Engineer: How does a small protein hold on to a site made mostly of loops, where exposed backbone and small polar side chains lie beside a few hydrophobic ones? The target is a cupin type-1 domain-containing protein from Pseudomonadota, and the design is an 82-residue minibinder.

Target sequence: MRTPLLTLAILGAAACASAPAPIDAWTSGVAYTPMGAATGAGAFSATINGSTTKAAPYTIRVHITKGGKILPHTHPDDRLITVVSGNLCYGFGDEFNEQGCTMYPAGSYFIVPGNLPHYGYGKEEAVYQESGVGPSAFVLPK

Starting binder: GREMIFEVENKKDNDAEYERLKSFFSKYGEVIEEEADDDDDDDDDVRRFRLINGNADKLLRELLKKDYSFDNFKIVIRDDDI

A model of the two together, with the target as the first chain:
């Protein structure tokens, strides 16, 4: 009486490539340093992810104290701004004007295109983030 | 790093202003001229120098007064978190 049982061995050994893991840039809180008097007197910046000097995505966080001033400047790249806390007063143009800045409350999002002059004023204390794809720079307008 | 790098760009067709720029910036630190790469001369006749070991804070405060007589320069500041 014929029939060999064909055992169909399904070799389901797909070596699944490891799924990308989330990148957690927060292992110990934010390490702020001063931005410097010419760039941001009373403002402090920290790296959240990456570096603004590399050809890669980056995120920095800025804490501007009340009365702080980030002087007019441009970047070569687009900067994606998210207001984390407080109310950010951000202005557009190459002349600093405390009364001319726009108030952006926490939760606001806007984009500063490359080569657009802009500045920040601490009308109120604020924390915001800037994201983009480097290389970036802080360019003083004439 | 925490050290700001100042790159000063000036058009090559204004040698007198370029020398005055270097002399002005040398008051605040050591001026290092950047050599042009043979393959990367796509910059529109721009010359660059870098300021190192300097008093960057004093230099920036003087530049913000805008009472200098230079017209043909651009200051690019590079740091990891600005």
């Amino acid at each position: 009486m014929r029939t060999p049982l064909l055992t169909l061995a399904i070799l389901g050994a797909a070596a699944c490539a490891s799924a990308p893991a989330p990148i957690d840039a927060w292992t110990s809180g934010v390490a702020y340093t001063p931005m410097g008097a010419a760039t941001g007197a009373g403002a402090f910046s920290a790296t959240i992810n990456g570096s603004t000097t590399k050809a890669a995505p980056y995120t920095i966080r800025v804490h501007i104290t009340k009365g702080g001033k980030i002087l007019p400047h441009t970047h070569p790249d687009d900067r994606l701004i998210t207001v984390v806390s407080g109310n950010l007063c951000y202005g557009f143009g190459d002349e600093f004007n405390e009364q001319g800045c726009t108030m952006y409350p926490a939760g606001s999002y806007f984009i500063v295109p490359g080569n657009l002059p802009h500045y920040g004023y601490g009308k109120e204390e604020a924390v915001y983030q800037e994201s983009g794809v480097g290389p970036s720079a802080f360019v003083l307008p004439k | 790093g925490r050290e700001m790098i100042f790159e000063v760009e000036n058009k090559k067709d204004n040698d007198a202003e370029y020398e005055r720029l270097k002399s002005f910036f040398s008051k605040y630190g050591e001026v290092i001229e950047e050599e042009a790469d043979d393959d990367d001369d796509d910059d529109d006749d721009v010359r660059r120098f870098r300021l190192i070991n300097g008093n960057a804070d004093k230099l920036l405060r003087e530049l913000l007064k805008k009472d200098y007589s230079f017209d043909n320069f651009k200051i690019v500041i590079r740091d990891d978190d600005i």

Analyst: All structures and effects here come from computation, not experiment. Initially, the binder's fourth strand runs along target residues 137 to 140, with Ile75 and Ile77 pairing backbone to backbone with target Leu140 and Phe138. The binder's tail, Asp79 through Ile82, hydrogen bonds to target Thr33, Ser45, Ser51, Thr52, Thr53 and Arg79. Binder Arg2 also reaches target Thr33, and the second helix meets target Ala37 and Ala38.

Engineer: With that design as the current lead, what does p.Leu60Gly/p.Arg78Phe do?

Analyst: Predicted binding is about the same. In the binder's second helix, Gly60 gives up leucine's contact with target Ala38 and only grazes Ala37. On the strand, Phe78 rests against target Ala137 as arginine did. Neither substitution is kept.

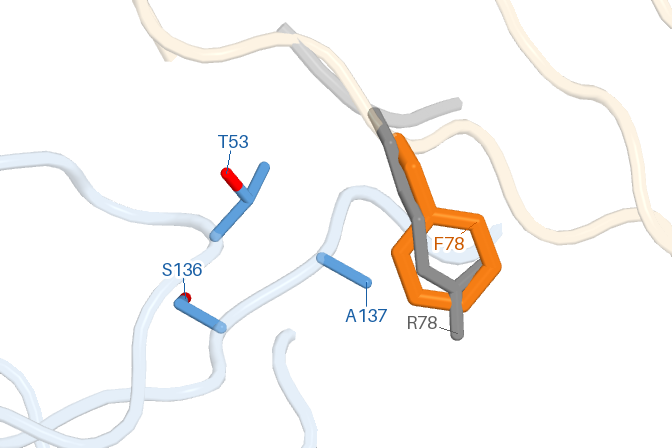
Position 78 in p.Arg78Phe near target Ser136 and Ala137, with the old side chain gray, the new one orange and target residues blue. These views use one predicted model apiece and draw its polar contacts as dashes; the text counts only contacts that most of the models share.

Engineer: What about p.Ile77Ala, on the pairing strand?

Analyst: The calculation shows no real preference. Alanine keeps the backbone pairing with target Phe138 but loses the side-chain contacts with Phe138 and Leu140. The pose shifts and binder Leu63 and Leu64 reach target Leu140, which may compensate. Ile77 stays.

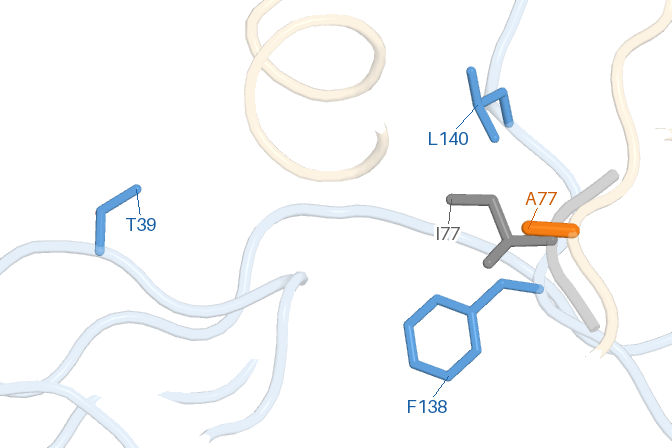
The p.Ile77Ala substitution beside target Phe138 and Leu140.

Engineer: And p.Phe70Val, in the third helix?

Analyst: Predicted binding is essentially unchanged. Both side chains merely brush target Lys142, so the ring probably contributes little. The current lead stands.

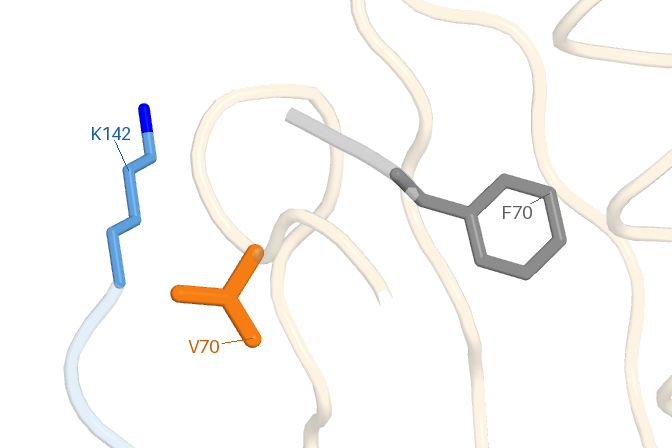
The p.Phe70Val substitution near target Lys142, with the old binder laid onto the new pose.

Engineer: How does p.Ile75Tyr fare?

Analyst: It is expected to be a far weaker binder. Isoleucine both pairs with target Leu140 and nestles against its side chain, whereas the tyrosine design cannot be placed reliably. A large, polar-tipped ring may not fit where the two backbones must approach.

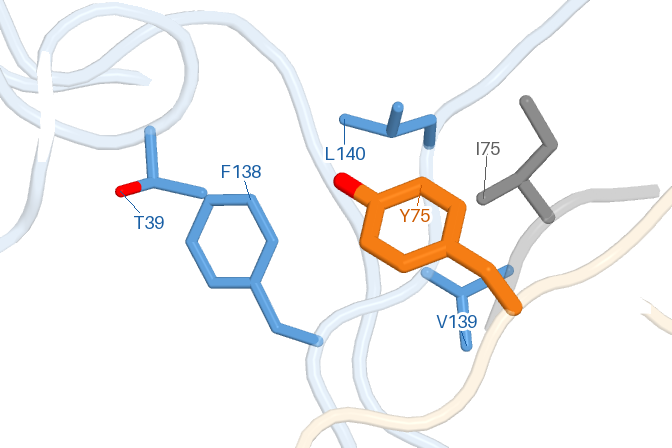
The p.Ile75Tyr variant laid onto the earlier pose, near target Phe138, Val139 and Leu140.

Engineer: What happens with p.Ile77His?

Analyst: The calculation disfavors it, and its binding mode is uncertain. Isoleucine lies against target Phe138 and Leu140. Since alanine is tolerated, the likely trouble is putting a polar ring among those hydrophobic groups, more than losing isoleucine.

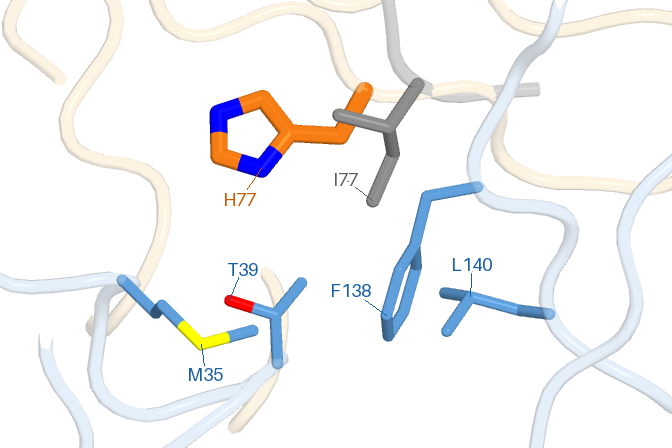
The p.Ile77His variant laid onto the earlier pose, near target Met35, Phe138 and Leu140.

Engineer: What of p.Arg2Ile/p.Asp81Glu, near the binder's two ends?

Analyst: This is a much poorer predicted binder, with no dependable placement. In the current lead, both residues hydrogen bond to target Thr33, and Asp81 also engages Ser45. Isoleucine's side chain cannot make such bonds and glutamate moves the carboxylate outward, but their effects cannot be separated.

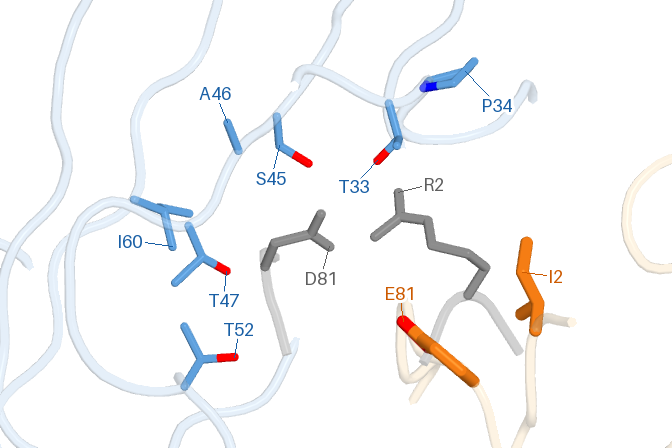
The p.Arg2Ile/p.Asp81Glu variant laid onto the earlier pose, near target Thr33 and Ser45.

Engineer: And p.Asp79Gly, where the tail begins?

Analyst: It is predicted to boost binding, and becomes the current lead. Position 79 bonds to target Thr52 through its backbone, which glycine still does, while binder Arg2 gains contact with target Met35. Glycine may let the tail turn more easily, and it removes a charge with no evident partner.

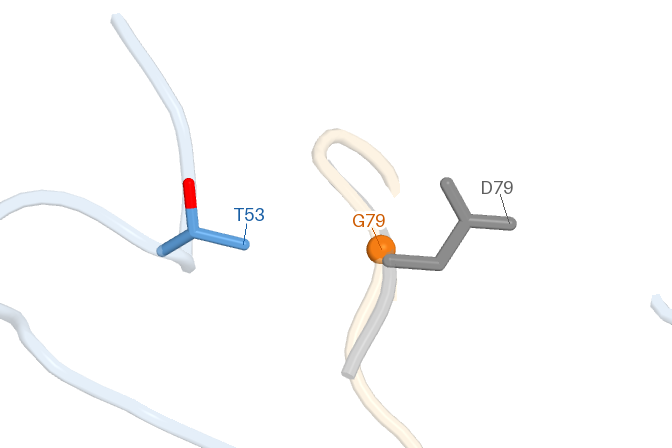
The p.Asp79Gly substitution near target Thr53.

Engineer: On that background, what does p.Ile82Leu do?

Analyst: It makes little predicted difference. The terminal residue keeps its backbone bonds to target Thr52 and Arg79, while its side chain trades Phe138 for Met35, one hydrophobic neighbor for another. Ile82 stays.

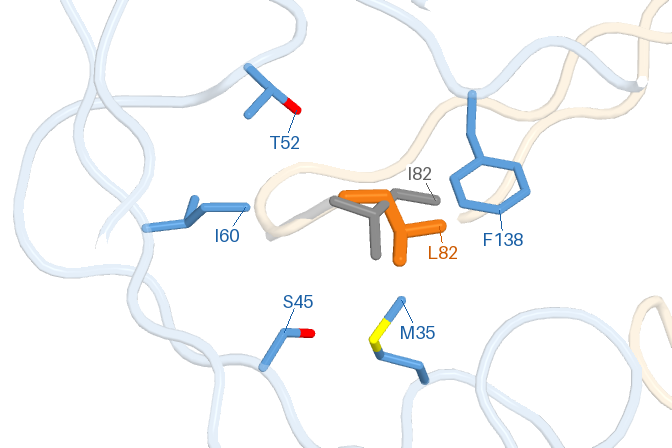
The p.Ile82Leu substitution among target Met35, Thr52 and Phe138.

Engineer: What about p.Gly79Leu?

Analyst: It is expected to be a weaker binder. Glycine's backbone bonds to target Thr52, but with leucine no trustworthy complex emerges. That fits a need for little bulk or a flexible backbone here, since leucine is uncharged too.

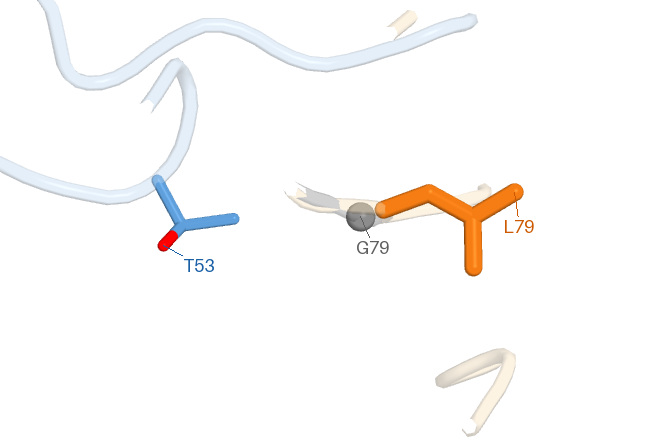
The p.Gly79Leu substitution near target Thr53.

Engineer: How does the tail respond to p.Asp80Phe/p.Asp81Leu?

Analyst: The pair is strongly disfavored by the calculation, and the binder's position becomes uncertain. In the current lead, Asp80 hydrogen bonds to target Ser51, Thr52 and Thr53, and Asp81 to Ser45. Bulky hydrophobic groups probably suit this hydroxyl-rich patch badly, though neither substitution can be blamed individually.

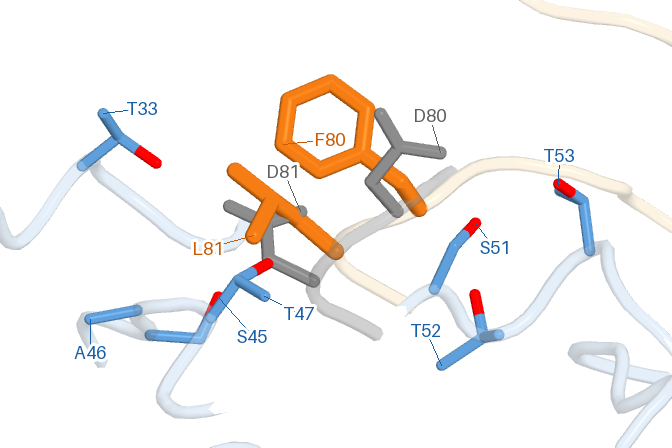
The p.Asp80Phe/p.Asp81Leu substitutions near target Ser45, Ser51, Thr52 and Thr53.

Engineer: And p.Ser23Lys/p.Gly79Glu?

Analyst: Together they are predicted to diminish binding. Position 23, in the first helix, has no lasting target contact either way. Glu79 forms a salt bridge with the target's own Arg79 and touches its Thr52 and Ile60. However, the backbone bond to Thr52 disappears, the pose shifts, and binder Arg2 leaves target Pro34 and Met35. The new ion pair may cost more than it returns.

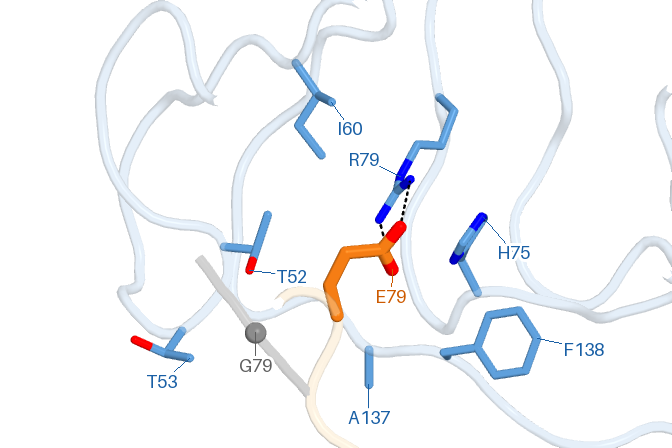
The p.Gly79Glu substitution among target Thr52, Ile60 and Arg79.

Engineer: What comes of p.Phe70Arg/p.Asp81Gly?

Analyst: This is a better predicted binder, and both substitutions enter the current lead. Arg70 lies against target Lys142, where phenylalanine had no persistent contact in the preceding lead. Gly81 loses aspartate's side-chain bond to target Ser45, but its backbone bonds to both Ser45 and Thr52. Binder Leu64 also reaches target Leu140. The tail may settle more closely, although the credit belongs to the pair.

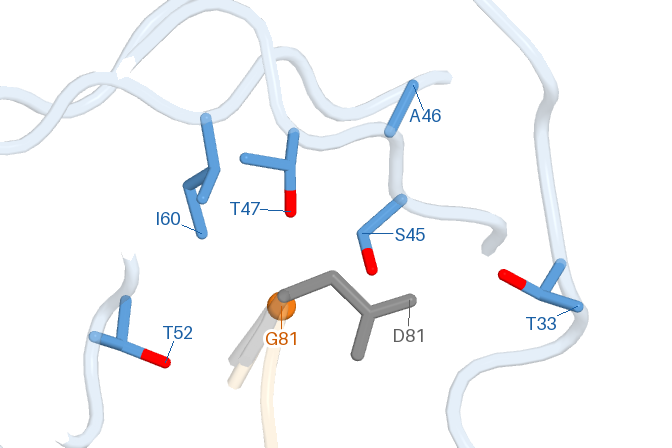
The p.Asp81Gly substitution near target Ser45 and Thr52.

Engineer: What does p.Asp71Ser do in the binder's third helix?

Analyst: The calculation disfavors it. Neither residue holds a contact with the target, so no direct interaction explains this. Binder Arg70 loses target Lys142 and binder Leu64 loses Leu140, suggesting an indirect effect on how the helices sit.

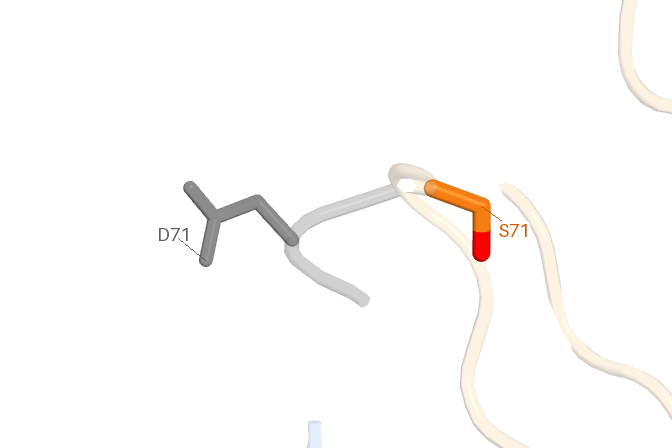
The p.Asp71Ser substitution, with the old binder laid onto the new pose and no target residue near enough to draw.

Engineer: And p.Lys11Glu/p.Ile82Glu?

Analyst: That design is expected to be a weaker binder. In a binder loop, Glu11 replaces a like-charge encounter with target Lys142 by a salt bridge. Glu82, however, loses the contact with target Phe138 and the backbone bond to Thr52, keeping only the one to Arg79. Putting a charge in place of that hydrophobic side chain plausibly outweighs the gain, but neither substitution appears alone.

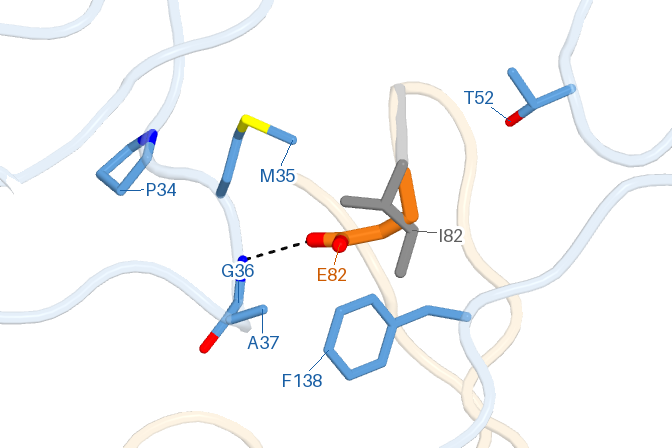
The p.Ile82Glu substitution near target Met35, Thr52 and Phe138.

Engineer: Back on the strand, what about p.Arg78Tyr?

Analyst: It is favored by the calculation and becomes the current lead. Tyrosine rests on target Ala137 as arginine did, perhaps offering a flatter, more rigid surface. The visible changes lie elsewhere: binder Asp57 and Arg61 bond to the backbone of target Gly36, and binder Leu60 meets Phe138, while Arg2 loses several bonds. The earlier Phe78 came with p.Leu60Gly, so it cannot tell us whether the hydroxyl matters.

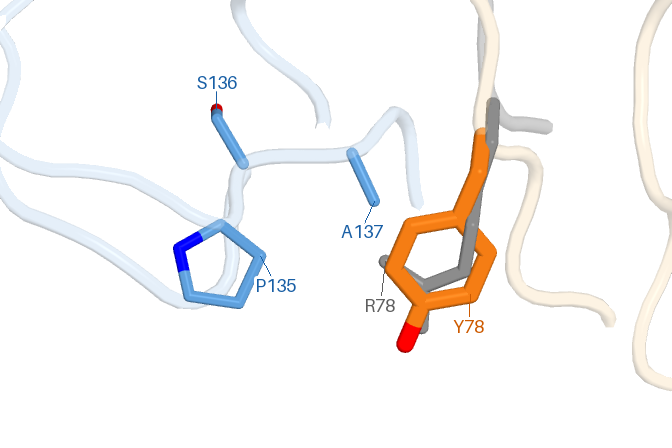
The p.Arg78Tyr substitution beside target Pro135, Ser136 and Ala137.

Engineer: How does p.Glu33Asp, in the binder's second strand, compare?

Analyst: It is a poorer predicted binder, although neither side chain stays in touch with the target. Binder Asp57 loses target Gly36, binder Leu60 loses Phe138, and Arg2 rearranges its bonds. The contacts do not reveal why this substitution has that reach.

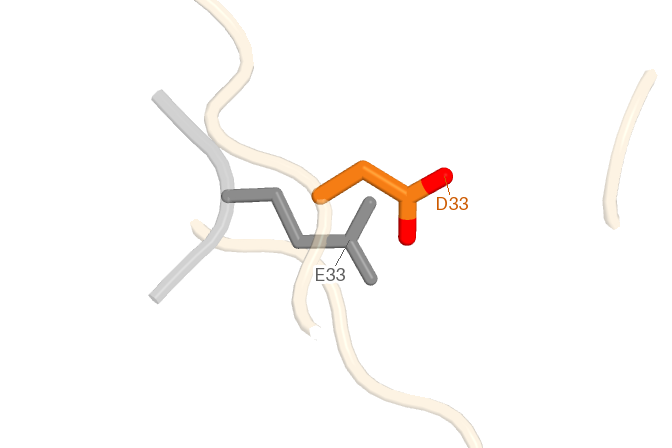
The p.Glu33Asp substitution, with the old binder laid onto the new pose and no target residue within drawing range.

Engineer: What about p.Arg61Glu/p.Ser69Asp?

Analyst: Predicted binding stays roughly level. In the second helix, Arg61 bonds to the backbone of target Gly36 and touches Thr39; Glu61 still engages Gly36, now backbone to backbone. In the third helix, Asp69 loses only serine's marginal contact with target Leu140. Neither is carried forward.

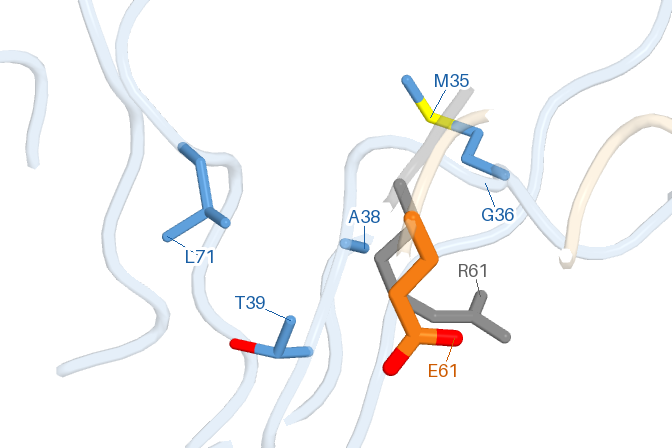
The p.Arg61Glu substitution near target Gly36 and Thr39.

Engineer: What does p.Ile82Leu do in the current lead?

Analyst: Here it is predicted to diminish binding. Both residues make backbone bonds to target Thr52 and Arg79 and touch Phe138, so the contacts leave the difference unexplained. The same swap was neutral earlier, which suggests that its effect depends on the rest of the design.

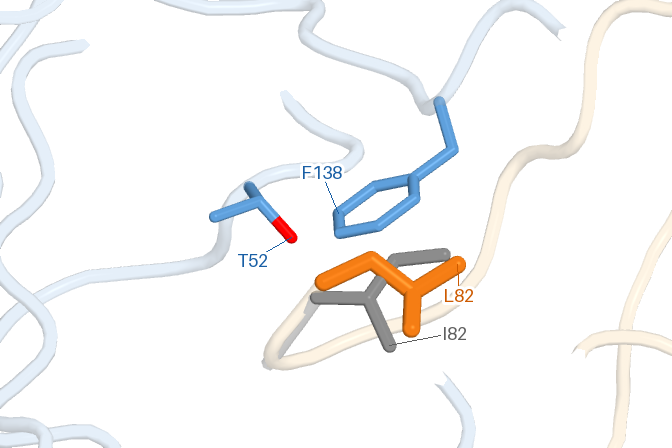
The p.Ile82Leu substitution beside target Thr52 and Phe138.

Engineer: Which design comes out best overall?

Analyst: The one carrying p.Phe70Arg/p.Arg78Tyr/p.Asp79Gly/p.Asp81Gly. It is expected to be a far stronger binder than the start, and its interface is modelled with confidence.

Final binder: GREMIFEVENKKDNDAEYERLKSFFSKYGEVIEEEADDDDDDDDDVRRFRLINGNADKLLRELLKKDYSRDNFKIVIYGDGI

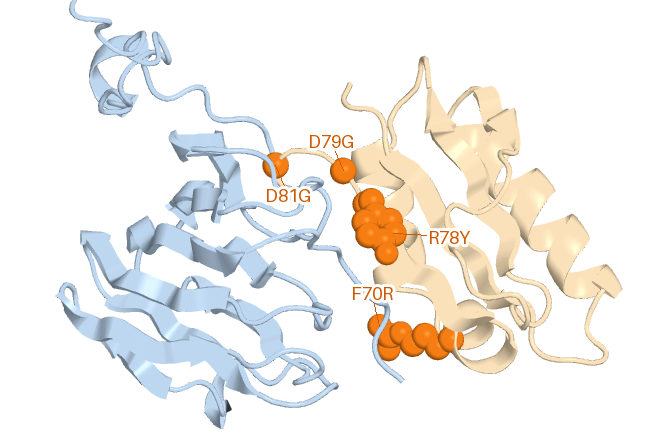
The final complex, with the target pale blue, the binder pale orange and side chains that differ from the start as orange spheres.

Engineer: So what does this target want from a binder?

Analyst: The predictions favor a strand that pairs with target Phe138 and Leu140 through aliphatic residues at binder positions 75 and 77. Isoleucine serves at both, and alanine is tolerated at 77. Alongside them, Val76 covers target Val139, and tyrosine is preferred to arginine over Ala137. Binder Leu60, Leu63 and Leu64 add hydrophobic cover around target Phe138 and Leu140, while Asp57 and Arg61 bond to the Gly36 backbone. Binder Arg2 reaches target Thr33, and Arg70 finishes against Pro141.

In the tail, the predictions favor backbone bonds to target Thr52, with glycine at 79 and, as part of a paired change, at 81. Between them, Asp80 bonds to target Ser51, and the terminal Ile82 rests on Phe138 while its backbone reaches Thr52 and Arg79.

They argue against tyrosine at 75, histidine at 77, bulky side chains at 79 through 81, and salt bridges gained at the expense of existing backbone bonds or hydrophobic contact. They also favor keeping binder Glu33 and Asp71, even though neither steadily touches the target.